# Reshaping a minibinder against ribokinase

The starting design is a helical minibinder of 71 residues that rests its second helix, third helix and short tail against a ribokinase from Hyphomicrobiaceae.

Target: MTILVVGNCVVDRSYKVDRLPRPGETMIAREARIDFGGKGLNQAVSAARTGAPVAFATAVGDDVYGREIVDMLRRETIDVGPTHIRPGPTDEAAIFVLPDGDNSIIASTHSAQHAGPDIGLKAMDRLKPGDWLVMQGNIDRATTAATLEAARAKNARIAVNPSPILFDYEGLWPLIDLAFVNAIELADLSGLSEPNAAAARLIELGCDTVVATLGSAGARLYARGRSEPWTAQPPAVKAIDATGAGDAFCGVFVGSLARGLSPEAALSVGVHCASLSVTRQGSLAALPTREEISATAREFATTPG

Starting binder: MKTVEEIVKEIKEFLEENPGSDKDKESIDYEKYSAEEKLKLLKALEEELQKYPNPSLRKLKNEIKFELSWG

Modelled complex:
Amino acid sequence: MTILVVGNCVVDRSYKVDRLPRPGETMIAREARIDFGGKGLNQAVSAARTGAPVAFATAVGDDVYGREIVDMLRRETIDVGPTHIRPGPTDEAAIFVLPDGDNSIIASTHSAQHAGPDIGLKAMDRLKPGDWLVMQGNIDRATTAATLEAARAKNARIAVNPSPILFDYEGLWPLIDLAFVNAIELADLSGLSEPNAAAARLIELGCDTVVATLGSAGARLYARGRSEPWTAQPPAVKAIDATGAGDAFCGVFVGSLARGLSPEAALSVGVHCASLSVTRQGSLAALPTREEISATAREFATTPG
Amino acid sequence: MKTVEEIVKEIKEFLEENPGSDKDKESIDYEKYSAEEKLKLLKALEEELQKYPNPSLRKLKNEIKFELSWG
């Protein structure tokens, strides 16, 4: 089964600082890093690393970073045919990392805005019945709705990671087969703080399946018509950077399903791989490797006796 | 182990008694609480820290937010 990811690419520029600069001030960061990222890129790469066929409909600039992103995606064997290359710089995020764990982010969206509502629509010829569309929450509501409807018309299955939460999903839940949320997002989207009730609420609103990550407490998969969720626990790890872990989970889960793993096995593989990424700094750089995903999948694909 | 309601009450009292202070609140072992309890604590910290900033409680808030955001 093929996976079409529709989403963003960014250049992440991280600066460790003691505080934000005041107007007119020049500060020197204690550390500066560049990585590629964006929820779309992280999910596409993570899914591709399961061995599933992936196409990625995204937007990059016609600059050196846009070319480097496309070259990296090709090395990951991702179909970049649906990628939009636009005049101007690739989107970027300036991330100011403060000592108390607060981050401040300034982001550009020029390449994404220029791609507009058509970002995923020209890629619909990649979808056959039973294939997956994967989207995130950082594309506007109208474009998201149109893309979900077009994939539905292809009889594709639809996965959405509604993160960040930038709009109301009322009326969209019936189009979504899999919703991927963390504990905070699940509470915000449902209006309920207890995870089981919160997931049941999203299913009542029309979503077929809710996959919730609960941090070190693991993950739960709630399906329509079932009273008890499937659960999976990560190994105990010392988490140092959660950047991209939710994207790794989402991409590995959908990729595992596309490779023929059961939902329960895919949940375990996803949780395990996300736990690896939280032990690493960065976004793209922190994602699990093909070898790590393959080894984890072999561990959890074993049929009980 | 203290209930989340007891901890929230202690945080409110501490911040009201020490407005704008850098004084550290005694550490809170939140890791054994449920996701729902952690969310309640996070929400309470967000509300109170807007009224009365405090560095040690802001760090606690960010640790809970980090814990609930990954995985």

On the binder's second helix, Leu39 and Leu42 lean against target Ile184, while Glu36 meets target Ser193. On its third helix, Arg58, Lys61 and Asn62 face the target's acidic Asp100 and Asp102, Phe66 lies against a target loop, and Glu67 hydrogen-bonds to target Ser216. In the tail, Trp70 reaches target Ser275 and Val278.

All structures and binding outcomes here are computed rather than measured. Each round tests a binder mutation against the reference, the best design so far.

## 1. Phe66Met

How does Phe66Met affect complex formation?

Result: Complex formation is predicted to be favoured, and this variant becomes the reference. Phenylalanine contacts target Ala239, Asp241 and Ala242. Methionine keeps these and adds Ile240, perhaps because a flexible chain follows the loop better than a rigid ring. Binder Trp70 also gains a backbone hydrogen bond to target Thr213.

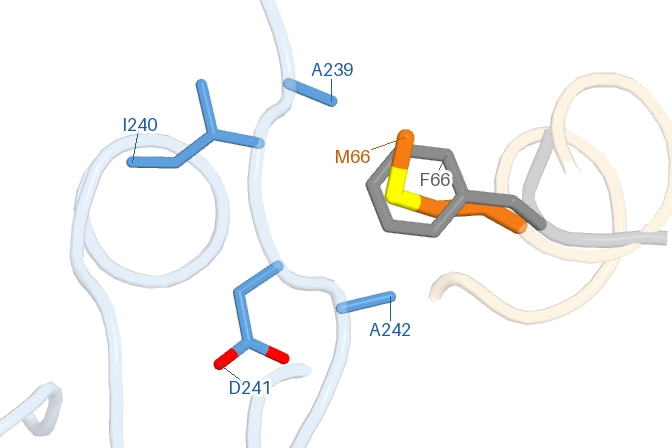
Phe66Met, with the old side chain gray, the new one orange, and target Ala239, Ile240, Asp241 and Ala242 blue. These views use one predicted model apiece and draw its polar contacts as dashes; some don't hold up in repeat predictions, and the text doesn't count them.

## 2. Glu36Arg

Is Glu36Arg favourable or unfavourable for binding?

Result: Unfavourable, by prediction. Arginine still lies against target Ser193 and Glu194 but loses glutamate's hydrogen bond to Ser193. Although its charge complements Glu194, no salt bridge appears.

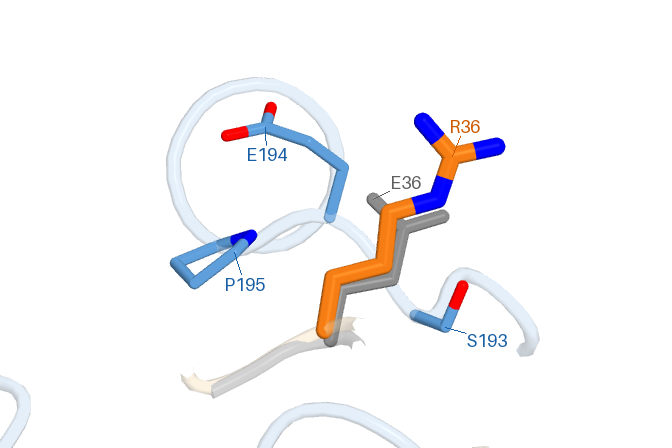
Glu36Arg beside target Ser193, Glu194 and Pro195.

## 3. Met66Trp

Is Met66Trp an improvement or a regression?

Result: A predicted regression. Tryptophan touches target Asp241 and Ala242 but gives up Ala239 and Ile240, suggesting that its broad ring fits this loop poorly. Binder Trp70 also loses contact with target Ser216.

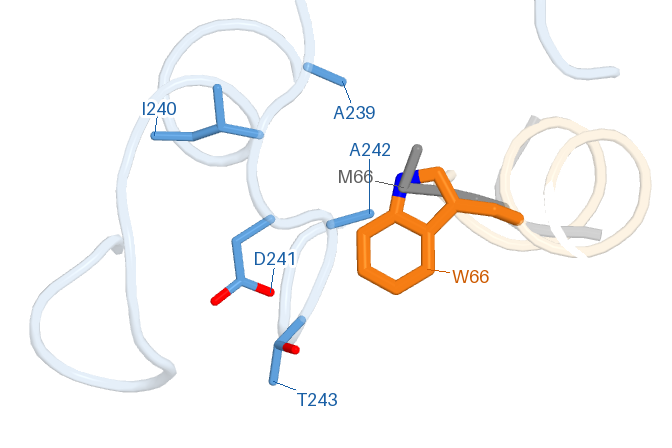
Met66Trp along the target loop from Ala239 to Thr243.

## 4. Glu67His

What does Glu67His do to complex formation?

Result: Complex formation is predicted to be disfavoured. Glutamate hydrogen-bonds to both the backbone and side chain of target Ser216, whereas histidine only grazes Gly215 and Ser216. The ring apparently cannot stand in for the carboxylate.

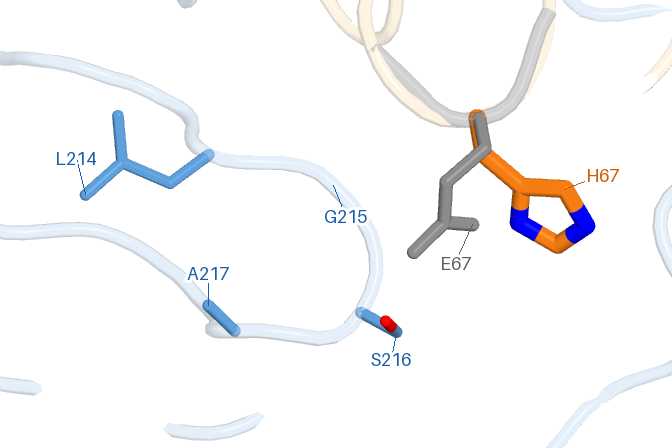
Glu67His beside target Leu214, Gly215, Ser216 and Ala217.

## 5. Leu42Phe

Does Leu42Phe help or hinder binding?

Result: Neither; it looks neutral in the model, so leucine stays. Both hydrophobic side chains rest on target Ile184, and the larger one finds no additional partner.

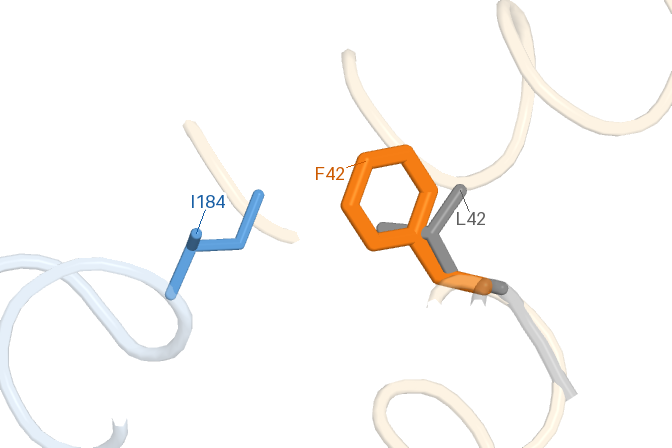
Leu42Phe next to target Ile184.

## 6. Ala35Val

Does Ala35Val improve on the reference or fall behind?

Result: It is a predicted improvement and is carried forward. On the second helix, alanine scarcely reaches target Pro195 and Leu214. Valine settles against both, probably filling a small hydrophobic gap. The gain comes although binder Glu36 loses its hydrogen bond to target Ser193, and binder Trp70 its contact with target Ser216.

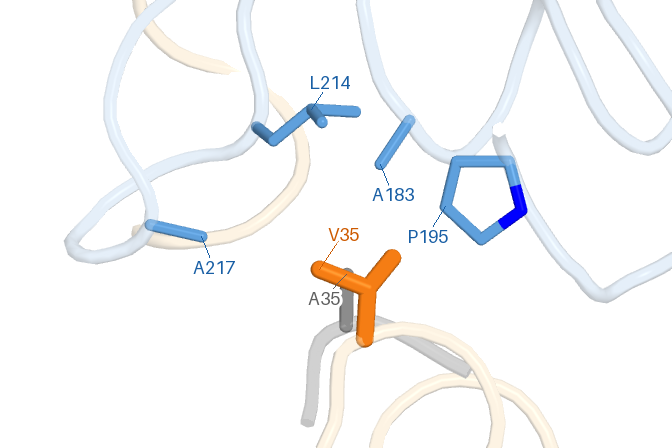
Ala35Val among target Ala183, Pro195, Leu214 and Ala217.

## 7. Leu39Thr

How does complex formation respond to Leu39Thr?

Result: It is predicted to be unaffected, and leucine remains. The shorter threonine keeps target Ser193 but loses Ile184. New contacts may compensate: binder Lys40 meets target Ser193, and binder Lys43 forms a salt bridge with target Asp188.

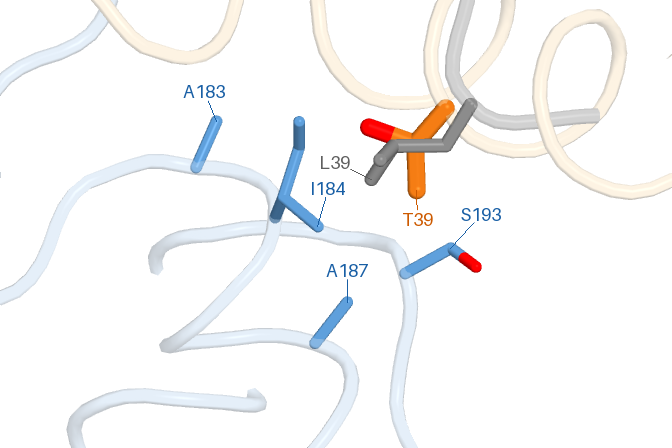
Leu39Thr facing target Ala183, Ile184, Ala187 and Ser193.

## 8. Lys23Phe

Is Lys23Phe favourable or unfavourable?

Result: Neither; predicted binding is similar, and the reference stands. Neither side chain makes lasting contact with the target from this binder loop. Binder Val35 loses touch with target Leu214 at no evident cost.

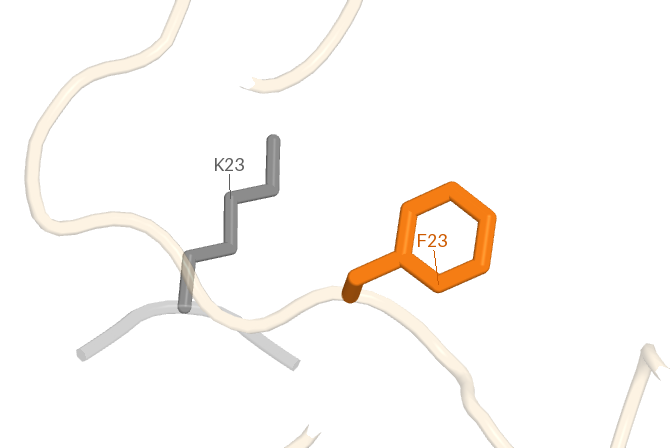
Lys23Phe, with the old binder overlaid on the new pose and no target residue near enough to draw.

## 9. Pro55Phe

Is Pro55Phe a step forward or back?

Result: Neither; it is predicted to perform on par and is not kept. Proline on the third helix has no steady partner, while phenylalanine reaches target Pro99 and Asp100. Other contacts appear too, including binder Lys59 with target Asp100. The contacts do not explain why no benefit follows.

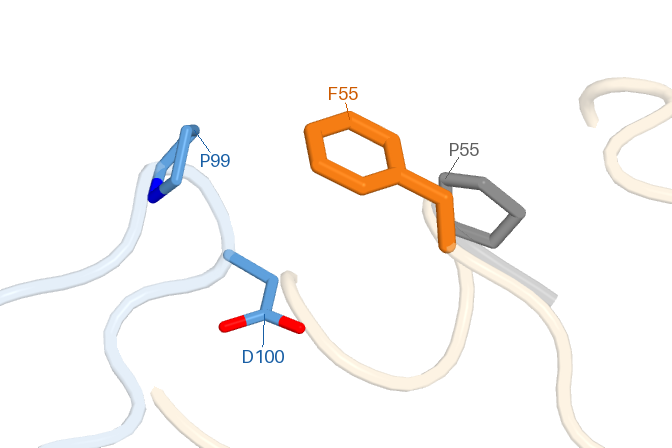
Pro55Phe beside target Pro99 and Asp100.

## 10. Val35Tyr

What effect does Val35Tyr have on complex formation?

Result: Complex formation is predicted to be strongly disfavoured. Tyrosine retains target Pro195 and Leu214 and even hydrogen-bonds to the backbone of Ala183, so contacts alone do not explain the drop. A space that suits valine may be too tight for an aromatic ring.

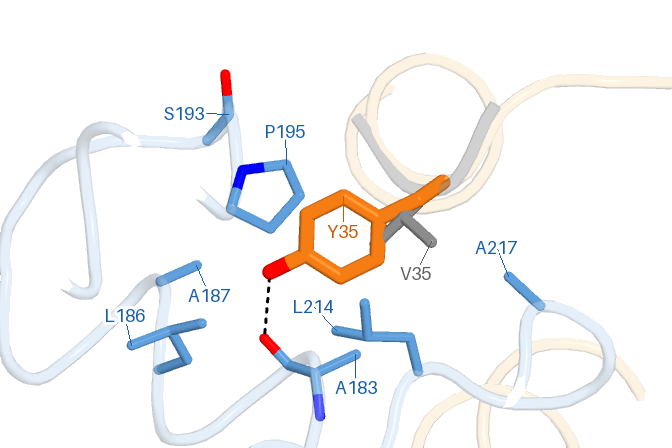
Val35Tyr amid target residues including Ala183, Pro195 and Leu214.

## 11. Pro55Glu

Does Pro55Glu work for or against binding?

Result: Neither; the prediction is neutral, so proline stays. Where proline has no stable contact, glutamate merely brushes target Asp100, a fellow acid that offers no charge pairing.

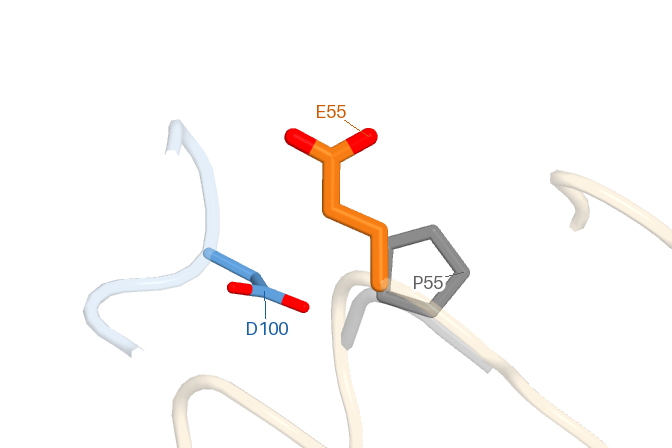
Pro55Glu near target Asp100.

## 12. Lys61Phe

Is Lys61Phe better or worse than the reference?

Result: Neither; modelled binding is on par, and lysine is retained. Phenylalanine gives up the salt bridge to target Asp102 and finds no replacement, while binder Arg58 loses its bridge to target Asp100. These charge pairs seem to contribute little.

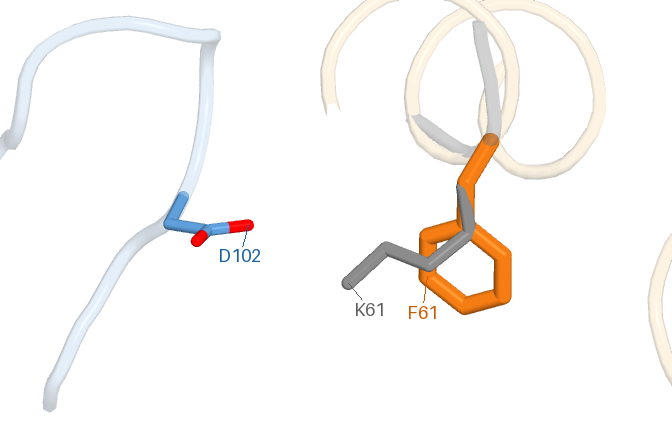
Lys61Phe near target Asp102.

## 13. Ser69Gly

How does Ser69Gly affect complex formation?

Result: Complex formation is predicted to be favoured, making this the new reference. Serine has a backbone hydrogen bond to target Asn182, while glycine only skims Asn182 and Ile184. Its neighbours gain, however: binder Trp70 now makes a backbone hydrogen bond to target Asn182, and binder Gly71 bonds to target Lys39 and the backbone of Ala242. Glycine's small size and flexibility plausibly let the tail settle.

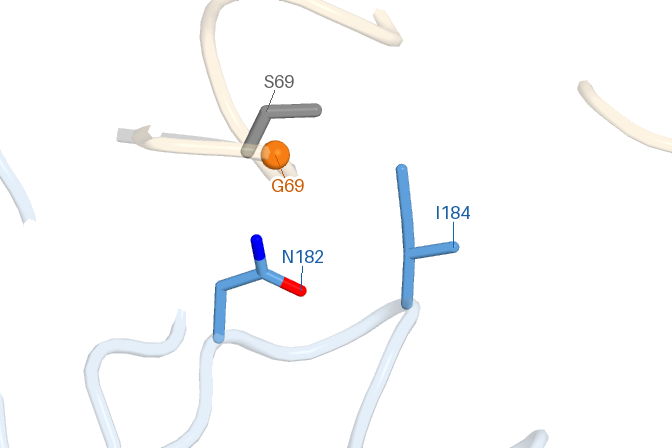
Ser69Gly beside target Asn182 and Ile184.

## 14. Leu68Met

Is Leu68Met favourable or unfavourable for binding?

Result: Neither; it is computed to be neutral and is not adopted. At the end of the third helix, both residues nestle against target Ala183 and Ile184 and bond backbone to backbone with Ala183. Methionine adds a similar bond to Ile184 without apparent benefit.

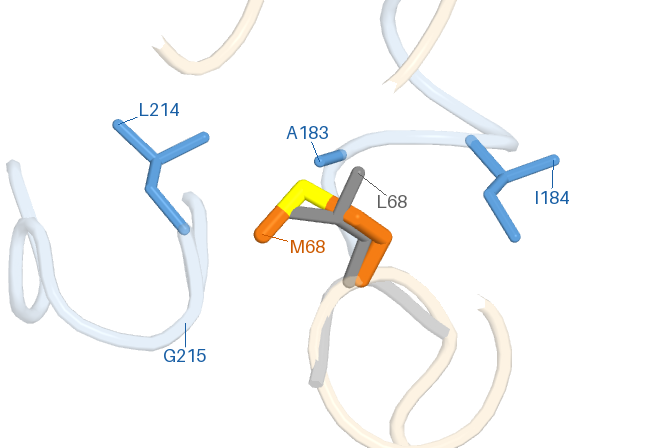
Leu68Met among target Ala183, Ile184, Leu214 and Gly215.

## 15. Met66Ala

Is Met66Ala an improvement or a regression?

Result: A regression in predicted binding. Methionine covers target Ala239 and Ile240, while alanine holds neither. Together with the aromatic variants, this suggests the position needs reach as well as flexibility.

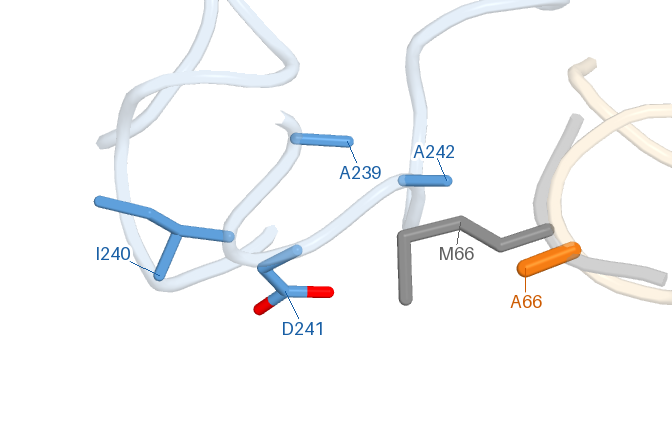
Met66Ala opposite target Ala239, Ile240, Asp241 and Ala242.

## 16. Gly69Phe

What does Gly69Phe do to complex formation?

Result: Complex formation is predicted to be heavily disfavoured. Like serine, phenylalanine makes its own backbone hydrogen bond to target Asn182. Binder Trp70 loses its bond to that residue, binder Gly71 releases target Lys39, and binder Met66 slips off target Ile240. Bulk here probably displaces the tail.

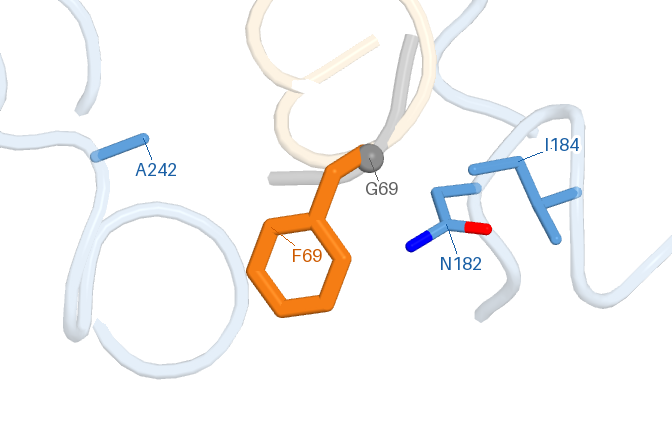
Gly69Phe near target Asn182, Ile184 and Ala242.

## 17. Glu67Phe

Does Glu67Phe help or hinder binding?

Result: It is predicted to be very unfavourable. Phenylalanine cannot make glutamate's hydrogen bonds to target Ser216 and only grazes that stretch. Binder Lys38 also loses its bond to Ser216, while binder Met66 and Trp70 lose their links to target Ile240 and Asn182, respectively. Glutamate may therefore help position the surrounding interface.

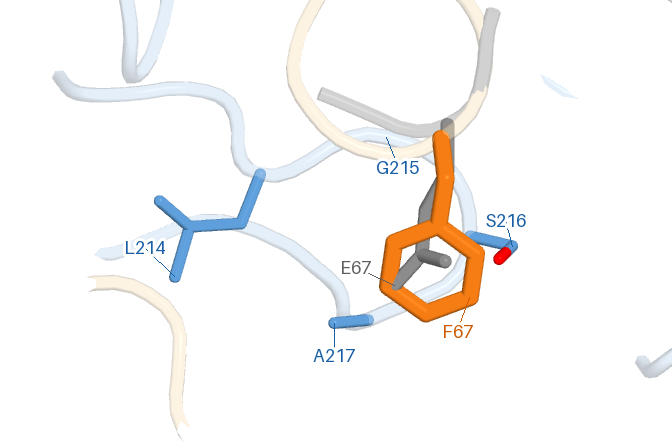
Glu67Phe beside target Leu214, Gly215, Ser216 and Ala217.

## What this target wants

The best design combines Ala35Val + Phe66Met + Ser69Gly. It is predicted to bind far better than the start, with a confidently modelled interface.

Final binder: MKTVEEIVKEIKEFLEENPGSDKDKESIDYEKYSVEEKLKLLKALEEELQKYPNPSLRKLKNEIKMELGWG

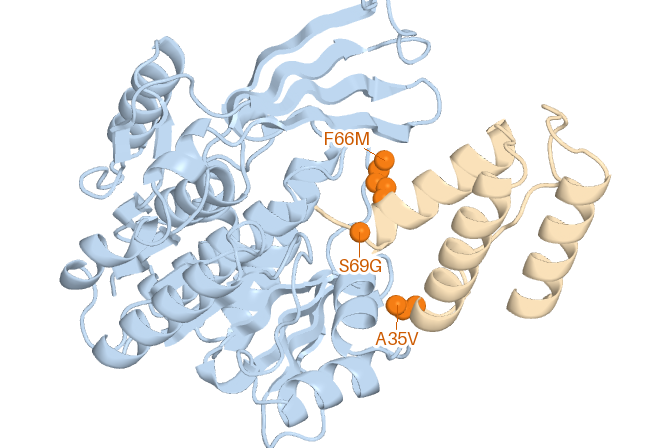
The final complex, with the target pale blue, the binder pale orange, and the side chains that differ from the start as orange spheres.

The predictions favour close fit over bulk. Binder position 35 suits a modest hydrophobic residue, valine, against target Pro195. Position 66 suits a long, flexible methionine against target Ala239 and Ile240. Position 67 prefers glutamate, hydrogen-bonded to target Ser216. Glycine at 69 appears to free the tail's backbone to engage target Asn182, Lys39 and Ala242. Binder Trp70 lies against target Val271, Ala274, Ser275 and Val278, though no mutation tests its importance.

Binder leucines 39, 42 and 68 surround target Ile184, and each tolerates the substitution tried, as do binder positions 23, 55 and 61. The predictions argue most strongly against large aromatic residues at binder positions 35, 67 and 69, and also against histidine at 67, tryptophan or alanine at 66, and arginine at 36.